Student: What surface does this antibody Fv cover on its target, an AMP-dependent synthetase/ligase domain-containing protein from Pseudomonadota?

The target sequence is: MTETQAGIYTRPGDALDAAANGAGRPGPGTEVRTVDAEGRRCAAGEEGELQVRGCLLFPGFFDNAEANQAAFTPDRWYRTGDLATMDAAGNVAITGRNKDIINRGGVKFNPRDVEDLLDSHPKILQSAIVPMPDPVLGERACCFVTLRPGAVRLALEEVTEFLLQHNIAKTKLPERLVIVAEMPLTPTRKIIKGRLKLPA

The starting Fv is: VH: EVQLVQSGAEVKKPGESLRISCKGSGYTDTSYYISWVRQMPGKGLEWMGRIDPEDSDTNYSPSFQGHVTLSADKSISTAYLQWSSLKASDTAIYYCARETQVSALGLESWGQGTLVTVSS VL: DIQMTQSPSSLSASVGDRVTITCRASQSFDDELNWYQQKPGKAPKLLIYATSYLQSGVPSRFSGRLSGTDFTLTISSLQPEDFATYYCQQDDGYTETFGQGTKVEIK

Here is the predicted structure of the unmutated complex.
């Protein structure tokens, strides 16, 4: 029966996505919140770290205080590592992952907004932006793309002009562009950013 | 089929250098990693790092960064794990394993393991 | 650094028993959780990749799933050849991490 497979989730975020996107609210016995970098609850519509608490969650790692401190807040919220927004009605939308945040000279941004915009570029089929180590700024943005059929070249300046025309802040612009033949993908077709090879 | 054949067992003293090898055969694609995995006597598996043999791009586990060196010679389909100065705590079985680079399908093929014994 | 913690660290079971092993990371991840089987003196063998996909040649009594926030490996009816140590493994795209292992022993 295909119905018995409908609720199977392949990662921690999938269960929260299904609950939020399908019903607009977390399921019974589950609480969610979004918090800022200081641990304060985000305002409606503000992006923050998604955290979950409830009787359906794993209560902790057996005999592993270090793992528990990393995975849970002191007041026992599970830290999903996902970024999300919540509206005033409590609906949750996943907007990215904390590990994917680019920190350019102390200015942090979620690359998802830039990637979503680049996916509309006439030459770009897929895009992924990753941090590139920098001795001065800590990180700079490196953009990987696959090209649409018929496109044979793309310059960094074309990309940055496109983004500026669409009101992307200068601090969010890629500073390197790498064209790849294909993206490394999970079995569920998600780009594996850590397998992208940074240019020398 | 895909095979990974590792170099033979080693008995060493602390302070000595060592390089062990992992030779692959049975495949023609170049988009793969070779991972190295340590297993200390009676203990679990520990991922040490991986290398792309085509360009020598490497990723190390933080626990092993600076303690070992991964290298490869693509002309003979061989990856290497190397210590510049062995310690008694390096006594373990070391496995190599292969995975595809562009699809995350896990460590599909494993070498037979190389026992390294380091004792005074 | 991501740690993978398995529960239990060991268990005793009889042939025919249903066995469940749980794995959780110290930090969230969303890409890959794999399961491996290792018998004494042998290299590990991949059982399950991407949480729930069985590797070719793996018997259907093995299954993997995400239940709430926990990844689980289930053996529906334990067979004599299933007495082994089982490891979960996560690949976050940069590094890979194994759980500490769960030894399944004959009762």
């Amino acid at each position: 029966m295909t119905e018995t497979q409908a609720g199977i989730y392949t990662r921690p975020g999938d269960a929260l996505d299904a609950a939020a996107n399908g019903a607009g609210r977390p399921g019974p016995g589950t609480e969610v919140r979004t918090v800022d970098a200081e641990g304060r609850r985000c305002a409606a519509g503000e992006e923050g770290e998604l955290q979950v608490r409830g009787c359906l969650l794993f209560p902790g790692f057996f005999d592993n205080a270090e793992a528990n401190q990393a995975a849970f807040t002191p007041d026992r919220w599970y830290r999903t590592g996902d970024l999300a927004t919540m509206d005033a009605a409590g609906n949750v939308a996943i907007t990215g992952r904390n590990k994917d945040i680019i920190n350019r000279g102390g200015v942090k941004f979620n690359p998802r907004d830039v990637e979503d915009l680049l996916d509309s570029h006439p030459k770009i089929l897929q895009s992924a932006i990753v941090p590139m180590p920098d001795p001065v700024l800590g990180e700079r943005a490196c953009c990987f793309v696959t090209l649409r059929p018929g496109a044979v070249r793309l310059a960094l300046e074309e990309v940055t002009e496109f983004l500026l025309q669409h009101n992307i802040a200068k601090t969010k612009l890629p500073e390197r562009l790498v064209i790849v033949a294909e993206m490394p993908l999970t079995p569920t077709r998600k780009i594996i950013k850590g397998r992208l090879k940074l240019p020398a | 089929e895909v095979q990974l054949v590792q170099s033979g067992a080693e008995v060493k003293k602390p302070g000595e250098s060592l390089r062990i090898s992992c030779k692959g055969s049975g495949y023609t694609d170049t988009s793969y990693y070779i991972s190295w995995v340590r297993q200390m006597p009676g203990k679990g598996l520990e991922w040490m790092g991986r290398i792309d043999p085509e360009d020598s791009d490497t990723n190390y586990s933080p626990s092993f960064q600076g303690h070992v060196t991964l290298s490869a010679d693509k002309s003979i389909s061989t990856a290497y794990l190397q210590w510049s100065s062995l310690k008694a705590s390096d006594t373990a079985i070391y496995y190599c394993a292969r995975e595809t680079q562009v699809s995350a399908l896990g460590l599909e093929s494993w070498g037979q393991g190389t026992l390294v014994t380091v004792s005074s | 650094d991501i740690q993978m913690t398995q529960s239990p660290s060991s268990l005793s079971a009889s042939v025919g028993d249903r066995v469940t092993i749980t794995c959780r990371a110290s930090q969230s991840f969303d890409d890959e959780l794999n399961w491996y089987q290792q018998k004494p003196g042998k290299a590990p063998k991949l059982l399950i990749y991407a949480t729930s996909y069985l590797q070719s040649g793996v018997p259907s009594r093995f299954s993997g799933r995400l239940s709430g926030t926990d990844f689980t490996l289930t053996i529906s009816s334990l067979q004599p050849e299933d007495f082994a140590t089982y490891y979960c493994q996560q690949d976050d795209g940069y590094t890979e991490t194994f759980g500490q292992g769960t030894k399944v022993e004959i009762k």

Tutor: The heavy chain covers a stretch from Glu182 to Lys197, placing acidic side chains against Arg195 and Lys197. The light chain reaches Pro187 and Arg195 and spreads across Arg97, Thr80 and Phe58. All structures and outcomes here are computed, not measured. Numbering runs sequentially along each chain; residues marked heavy or light are the binder's, and the rest are the target's.

Student: With the start as the reference, what does heavy S103Y in CDR-H3 do?

Tutor: Predicted binding is about the same. Heavy Ser103 only grazes Leu185, while the tyrosine rests against it. The light chain loses contacts with Asn64, Phe61 and Leu57, perhaps offsetting that gain. The reference stays.

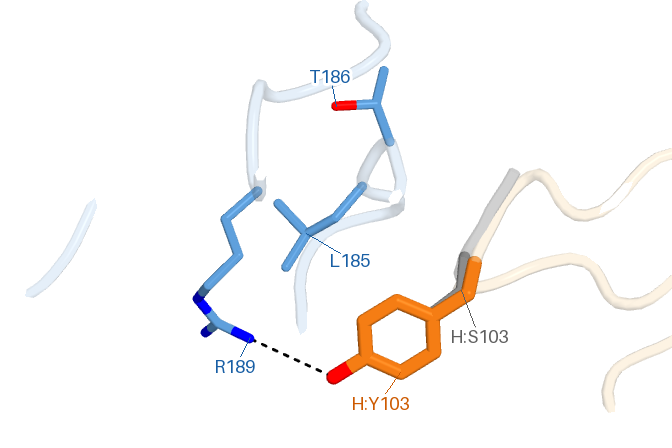
Heavy S103Y near Leu185, Thr186 and Arg189, with the old side chain gray, the new one orange and target residues blue. Dashes in these pictures mark polar contacts in a single prediction; the text goes by what most predictions agree on, which may be fewer bonds.

Student: What about heavy D52N, Q101G and V102P together?

Tutor: This variant is expected to be a weaker binder. It has no reliable pose, so I can only infer why. Asparagine lacks the charge that pairs heavy Asp52 with Lys197, glycine may loosen CDR-H3 beside Arg195, and proline lacks the backbone NH that heavy Val102 can offer Leu185.

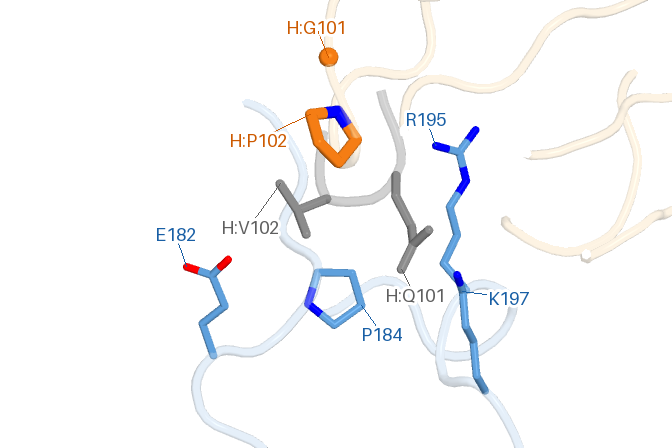
Heavy V102P and Q101G with Glu182, Pro184, Arg195 and Lys197.

Student: And heavy S103T with light E32I and G93L?

Tutor: The predicted effect is negative, and the pose is uncertain. The original residues sit at the fringes of Leu185, Pro187 and Gly194, respectively. Branched side chains might crowd those margins, but the contacts don't explain the result.

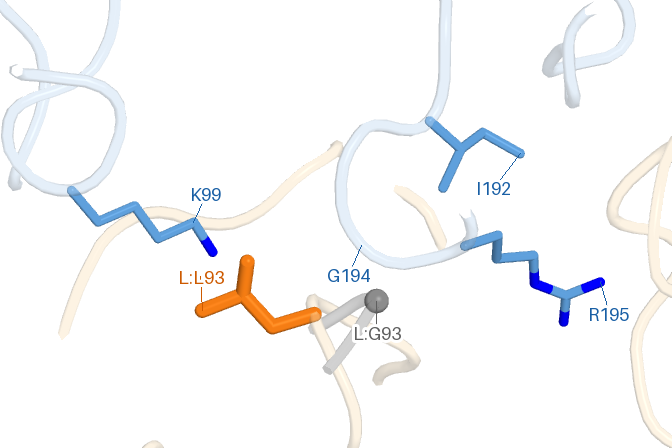
Light G93L with Lys99, Ile192, Gly194 and Arg195.

Student: How do heavy T100N and light D30Q fare?

Tutor: The modelled interaction gets stronger, and this variant becomes the reference. Heavy Asn100 keeps the threonine's backbone hydrogen bond to Arg195. In CDR-L1, light Gln30 trades the aspartate's salt bridge with Arg97 for hydrogen bonds to Asp82 and, through its backbone, Lys190. The pose shifts, and light Ser28 also bonds to Asp82. A neutral amide plausibly suits that acidic neighbour better, though neither edit is tested alone.

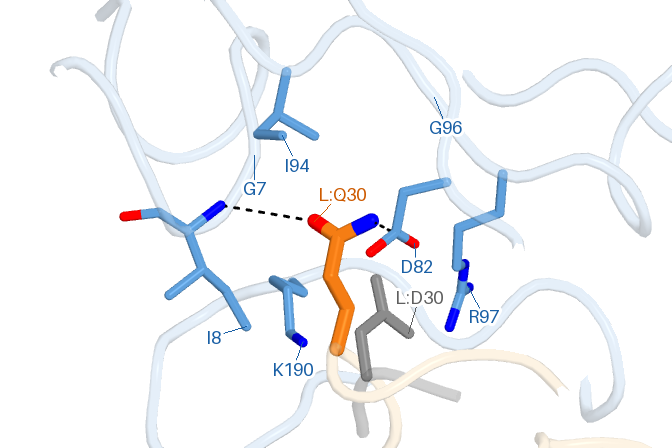
Light D30Q with Asp82, Ile94, Arg97 and Lys190.

Student: What happens with heavy A104I?

Tutor: Predicted binding is stronger, so this edit joins the reference. The alanine bonds to Leu185 backbone to backbone; the isoleucine instead leans against Ile192. As the pose adjusts, heavy Ser103 picks up a hydrogen bond to the Leu185 backbone. The gain probably comes from adding hydrophobic contact while Leu185 keeps a partner.

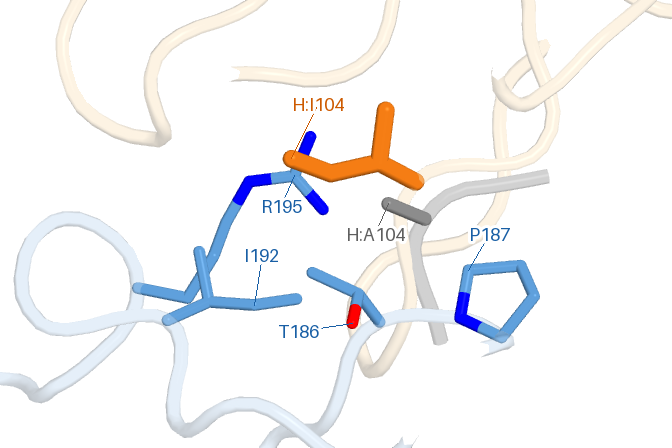
Heavy A104I with Thr186, Pro187, Ile192 and Arg195.

Student: What about heavy D52Q in CDR-H2?

Tutor: It is far inferior by the score. Heavy Asp52 forms a salt bridge with Lys197, and the longer, neutral glutamine yields no dependable pose. Together with the asparagine variant, this suggests that the charge matters.

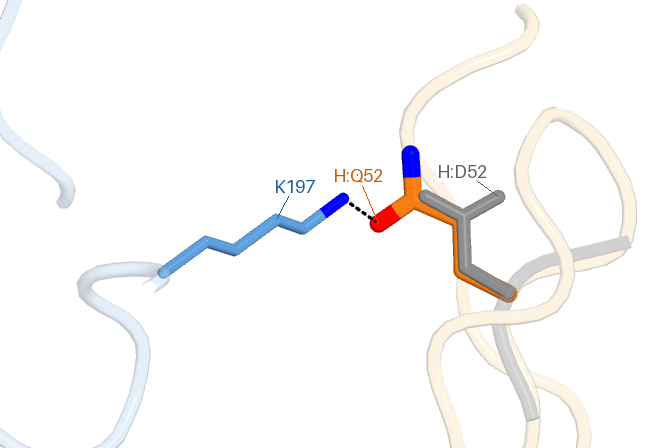
Heavy D52Q with Lys197.

Student: And heavy D57H with light S28Q?

Tutor: The modelled interaction gets much weaker. Heavy His57 still touches Lys197 but lacks the aspartate's salt bridge. Light Gln28 gives up the serine's hydrogen bond to Asp82 for a backbone bond to Arg97, and the pose moves. Either loss could be responsible.

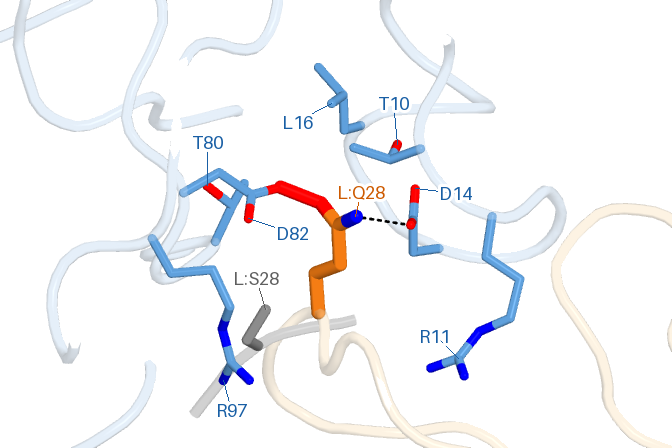
Light S28Q with Thr80, Asp82 and Arg97.

Student: What comes of heavy V102A with light Y49W and D92P?

Tutor: The predicted effect is strongly negative, with no trustworthy pose. In the reference, heavy Val102 bonds to the Leu185 backbone, light Tyr49 lies against Pro187, and light Asp92 pairs with Lys99. Proline removes that charge and tryptophan may crowd Pro187, but the blame can't be assigned.

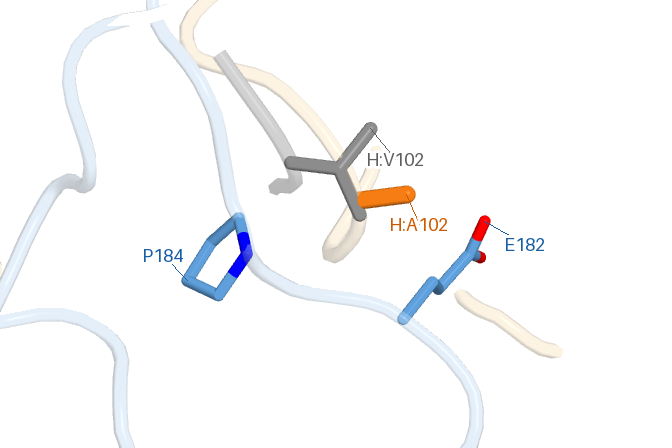
Heavy V102A with Glu182 and Pro184.

Student: How does heavy I104P compare?

Tutor: Predicted binding is essentially unchanged, and the isoleucine stays. Proline keeps the Ile192 contact and also touches Arg195. In the shifted pose, heavy Val102 regains contact with Glu182, while heavy Ser103 loses its bonds to Leu185 and Arg195. Either nonpolar side chain seems able to serve beside Ile192.

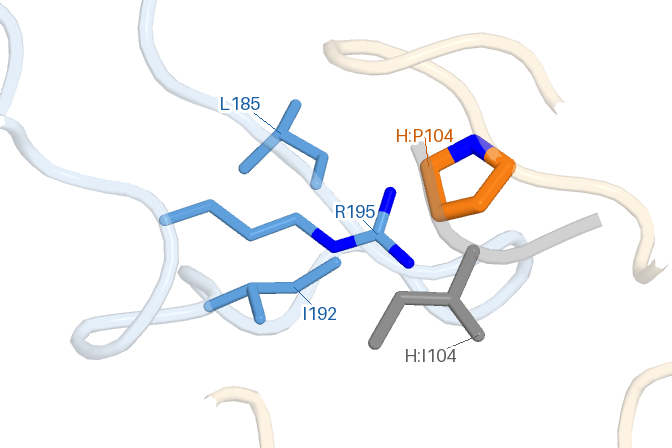
Heavy I104P with Leu185, Ile192 and Arg195.

Student: What about heavy Y33Q with light F29M and Q30W?

Tutor: This variant is expected to be a much weaker binder. Heavy Gln33 scarcely reaches Arg195, which the tyrosine covers, and light Met29 loses the phenylalanine's contacts with Leu50 and Thr80. Light Trp30 spreads over Arg11, Pro12 and Arg97 but drops the Asp82 bond. The pose shifts and CDR-H3 loses backbone bonds to Arg195 and Leu185, which the tryptophan's broad contact apparently can't repay.

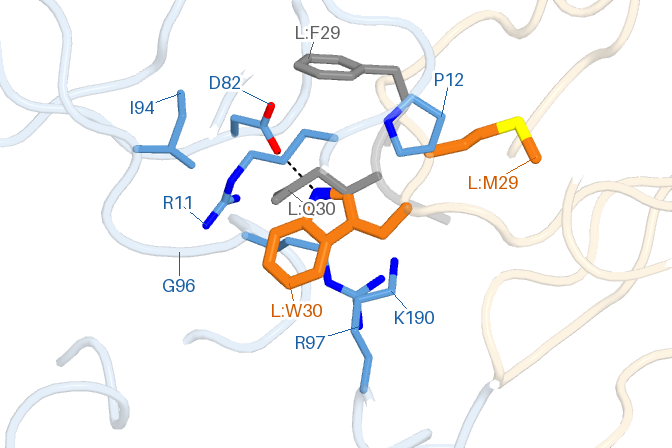
Light Q30W and F29M with Arg11, Pro12, Asp82, Arg97 and Lys190.

Student: And heavy Q101W and S103I with light G93Y?

Tutor: Predicted binding is far weaker. Light Tyr93 reaches well beyond the glycine, touching Lys99 and Pro131 and bonding to Asp100. But heavy Trp101 trades a backbone bond to Arg195 for contact with Lys197, and heavy Ile103 loses the serine's bonds to Leu185 and Arg195. Heavy Tyr33 and Asn100 also leave Arg195, so the added bulk may be prying the heavy chain away.

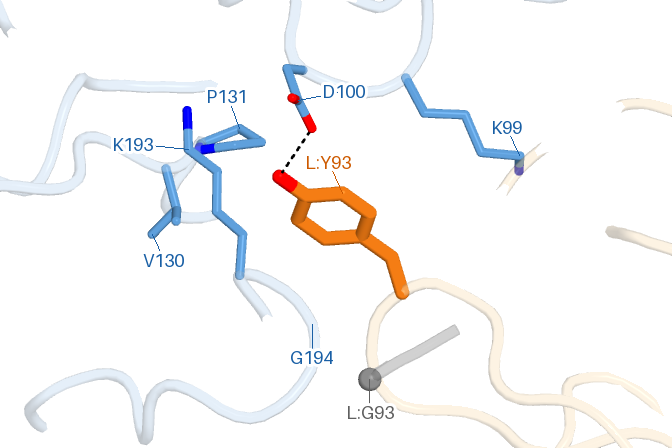
Light G93Y with Lys99, Asp100, Pro131 and Gly194, the old binder laid onto the new pose.

Student: What do heavy S31D, Y32F and V102M do?

Tutor: The variant is superior by the score and becomes the reference. Heavy Met102 keeps the valine's backbone bond to Leu185, and its longer side chain lies along Glu182 and Pro184. In CDR-H1, neither original residue has a steady contact; heavy Phe32 still has none, and heavy Asp31 brings a like charge near Glu182. Methionine is the likeliest contributor, though no variant isolates it.

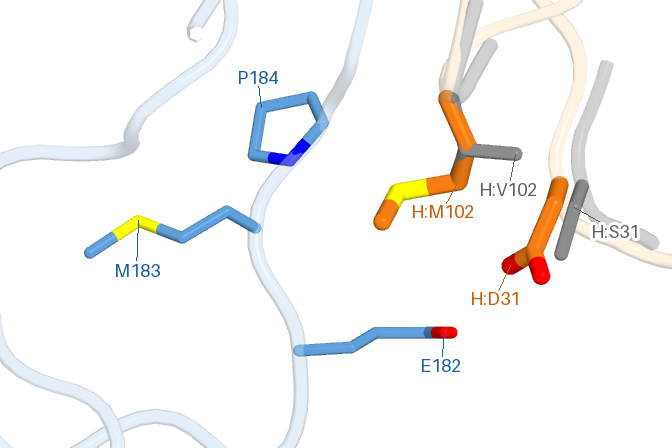
Heavy V102M and S31D with Glu182, Met183 and Pro184.

Student: What about light E32V?

Tutor: Its predicted effect is negative. The glutamate touches Thr186, whereas the valine meets Pro187. The pose shifts, costing light Gln30 its Asp82 bond and light Phe29 its Thr80 contact. With isoleucine also in a losing variant, a short, branched hydrophobe here may seat CDR-L1 poorly.

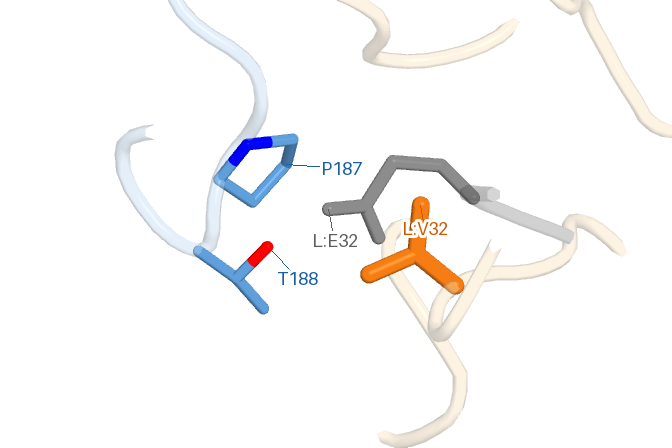
Light E32V with Pro187 and Thr188, the old binder laid onto the new pose.

Student: And heavy D57S with light Q30Y?

Tutor: The modelled interaction gets weaker. Heavy Ser57 only brushes Lys197, which the aspartate lies against. Light Tyr30 leaves Asp82 and Ile94 for Thr186, Lys190 and Ile192, and light Ser28 loses Asp82 too. As with tryptophan, an aromatic ring here accompanies a shifted pose and lost polar bonding, although the heavy edit may share the blame.

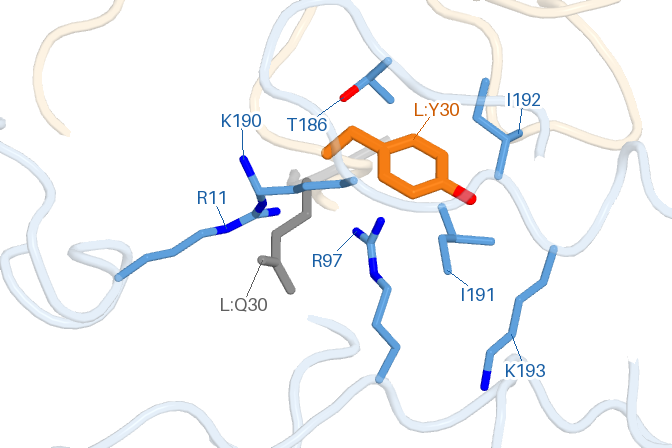
Light Q30Y with Arg97, Thr186, Lys190 and Ile192.

Student: How do heavy S103N and light D92A fare?

Tutor: They are far inferior by the score. Heavy Asn103 fails to keep the serine's bonds to Leu185 and Arg195, and light Ala92 cannot form the aspartate's salt bridge with Lys99. Light Gln30 also slips off Asp82. Since the heavy I104P variant tolerates losing those serine bonds, the missing charge is a plausible cause, but it isn't isolated.

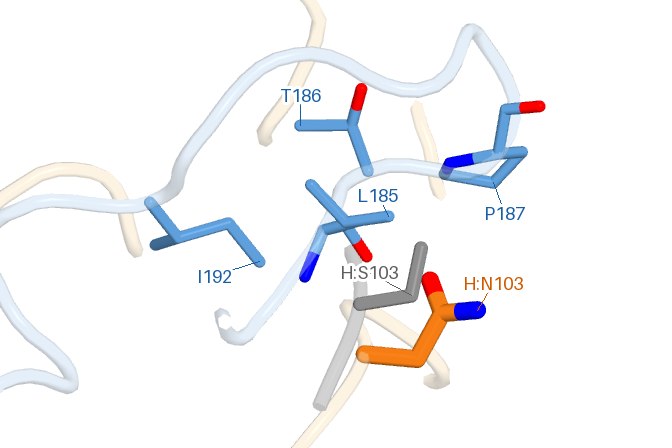
Heavy S103N with Leu185, Thr186, Pro187 and Ile192.

Student: What does heavy P53L do?

Tutor: The predicted effect is neutral, and the reference stays. Neither proline nor leucine at this CDR-H2 position has a lasting target contact. Light Gln30 gains contact with Arg97 and heavy Asp31 no longer sits close to Glu182, without any net benefit.

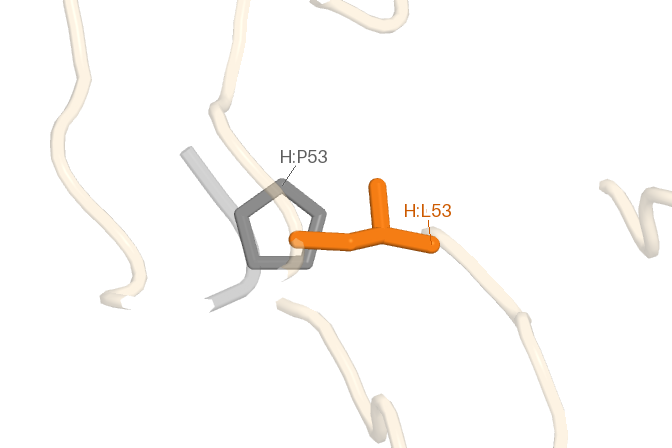
Heavy P53L, with no target residue close enough to be drawn.

Student: Which design is best overall?

Tutor: The one carrying heavy S31D, Y32F, T100N, V102M and A104I with light D30Q. It is expected to be a much stronger binder than the start, although its modelled interface is only moderately certain.

Its sequence is: VH: EVQLVQSGAEVKKPGESLRISCKGSGYTDTDFYISWVRQMPGKGLEWMGRIDPEDSDTNYSPSFQGHVTLSADKSISTAYLQWSSLKASDTAIYYCARENQMSILGLESWGQGTLVTVSS VL: DIQMTQSPSSLSASVGDRVTITCRASQSFQDELNWYQQKPGKAPKLLIYATSYLQSGVPSRFSGRLSGTDFTLTISSLQPEDFATYYCQQDDGYTETFGQGTKVEIK

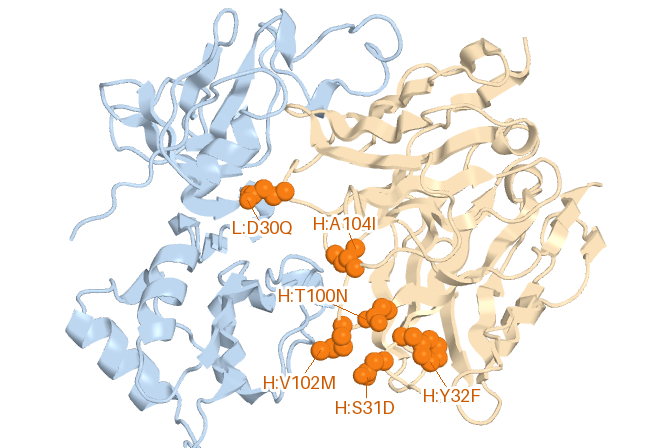
The final complex, with the target pale blue, the binder pale orange and side chains that differ from the start as orange spheres.

Student: So what does this target want from a binder?

Tutor: The predictions favor acids facing its basic residues: heavy Asp52 and Asp55 at Lys197, heavy Glu99 and light Asp91 at Arg195, and light Asp92 at Lys99. They favor heavy Tyr33 against Arg195 and a CDR-H3 whose backbone bonds to Arg195 and Leu185. That loop does well with a nonpolar side chain at heavy 104 for Ile192 and, less certainly, methionine at heavy 102 along Pro184. Asp82 appears to suit neutral hydrogen-bond donors, light Ser28 and Gln30.

They argue against removing the charge at heavy 52 or putting valine at light 32. More tentatively, since those edits come in groups, avoid replacing heavy Asp57 or light Asp92, aromatics at light 30, and bulk at light 93 or heavy 101. In these models, extra contact seldom pays when it displaces the existing polar bonds.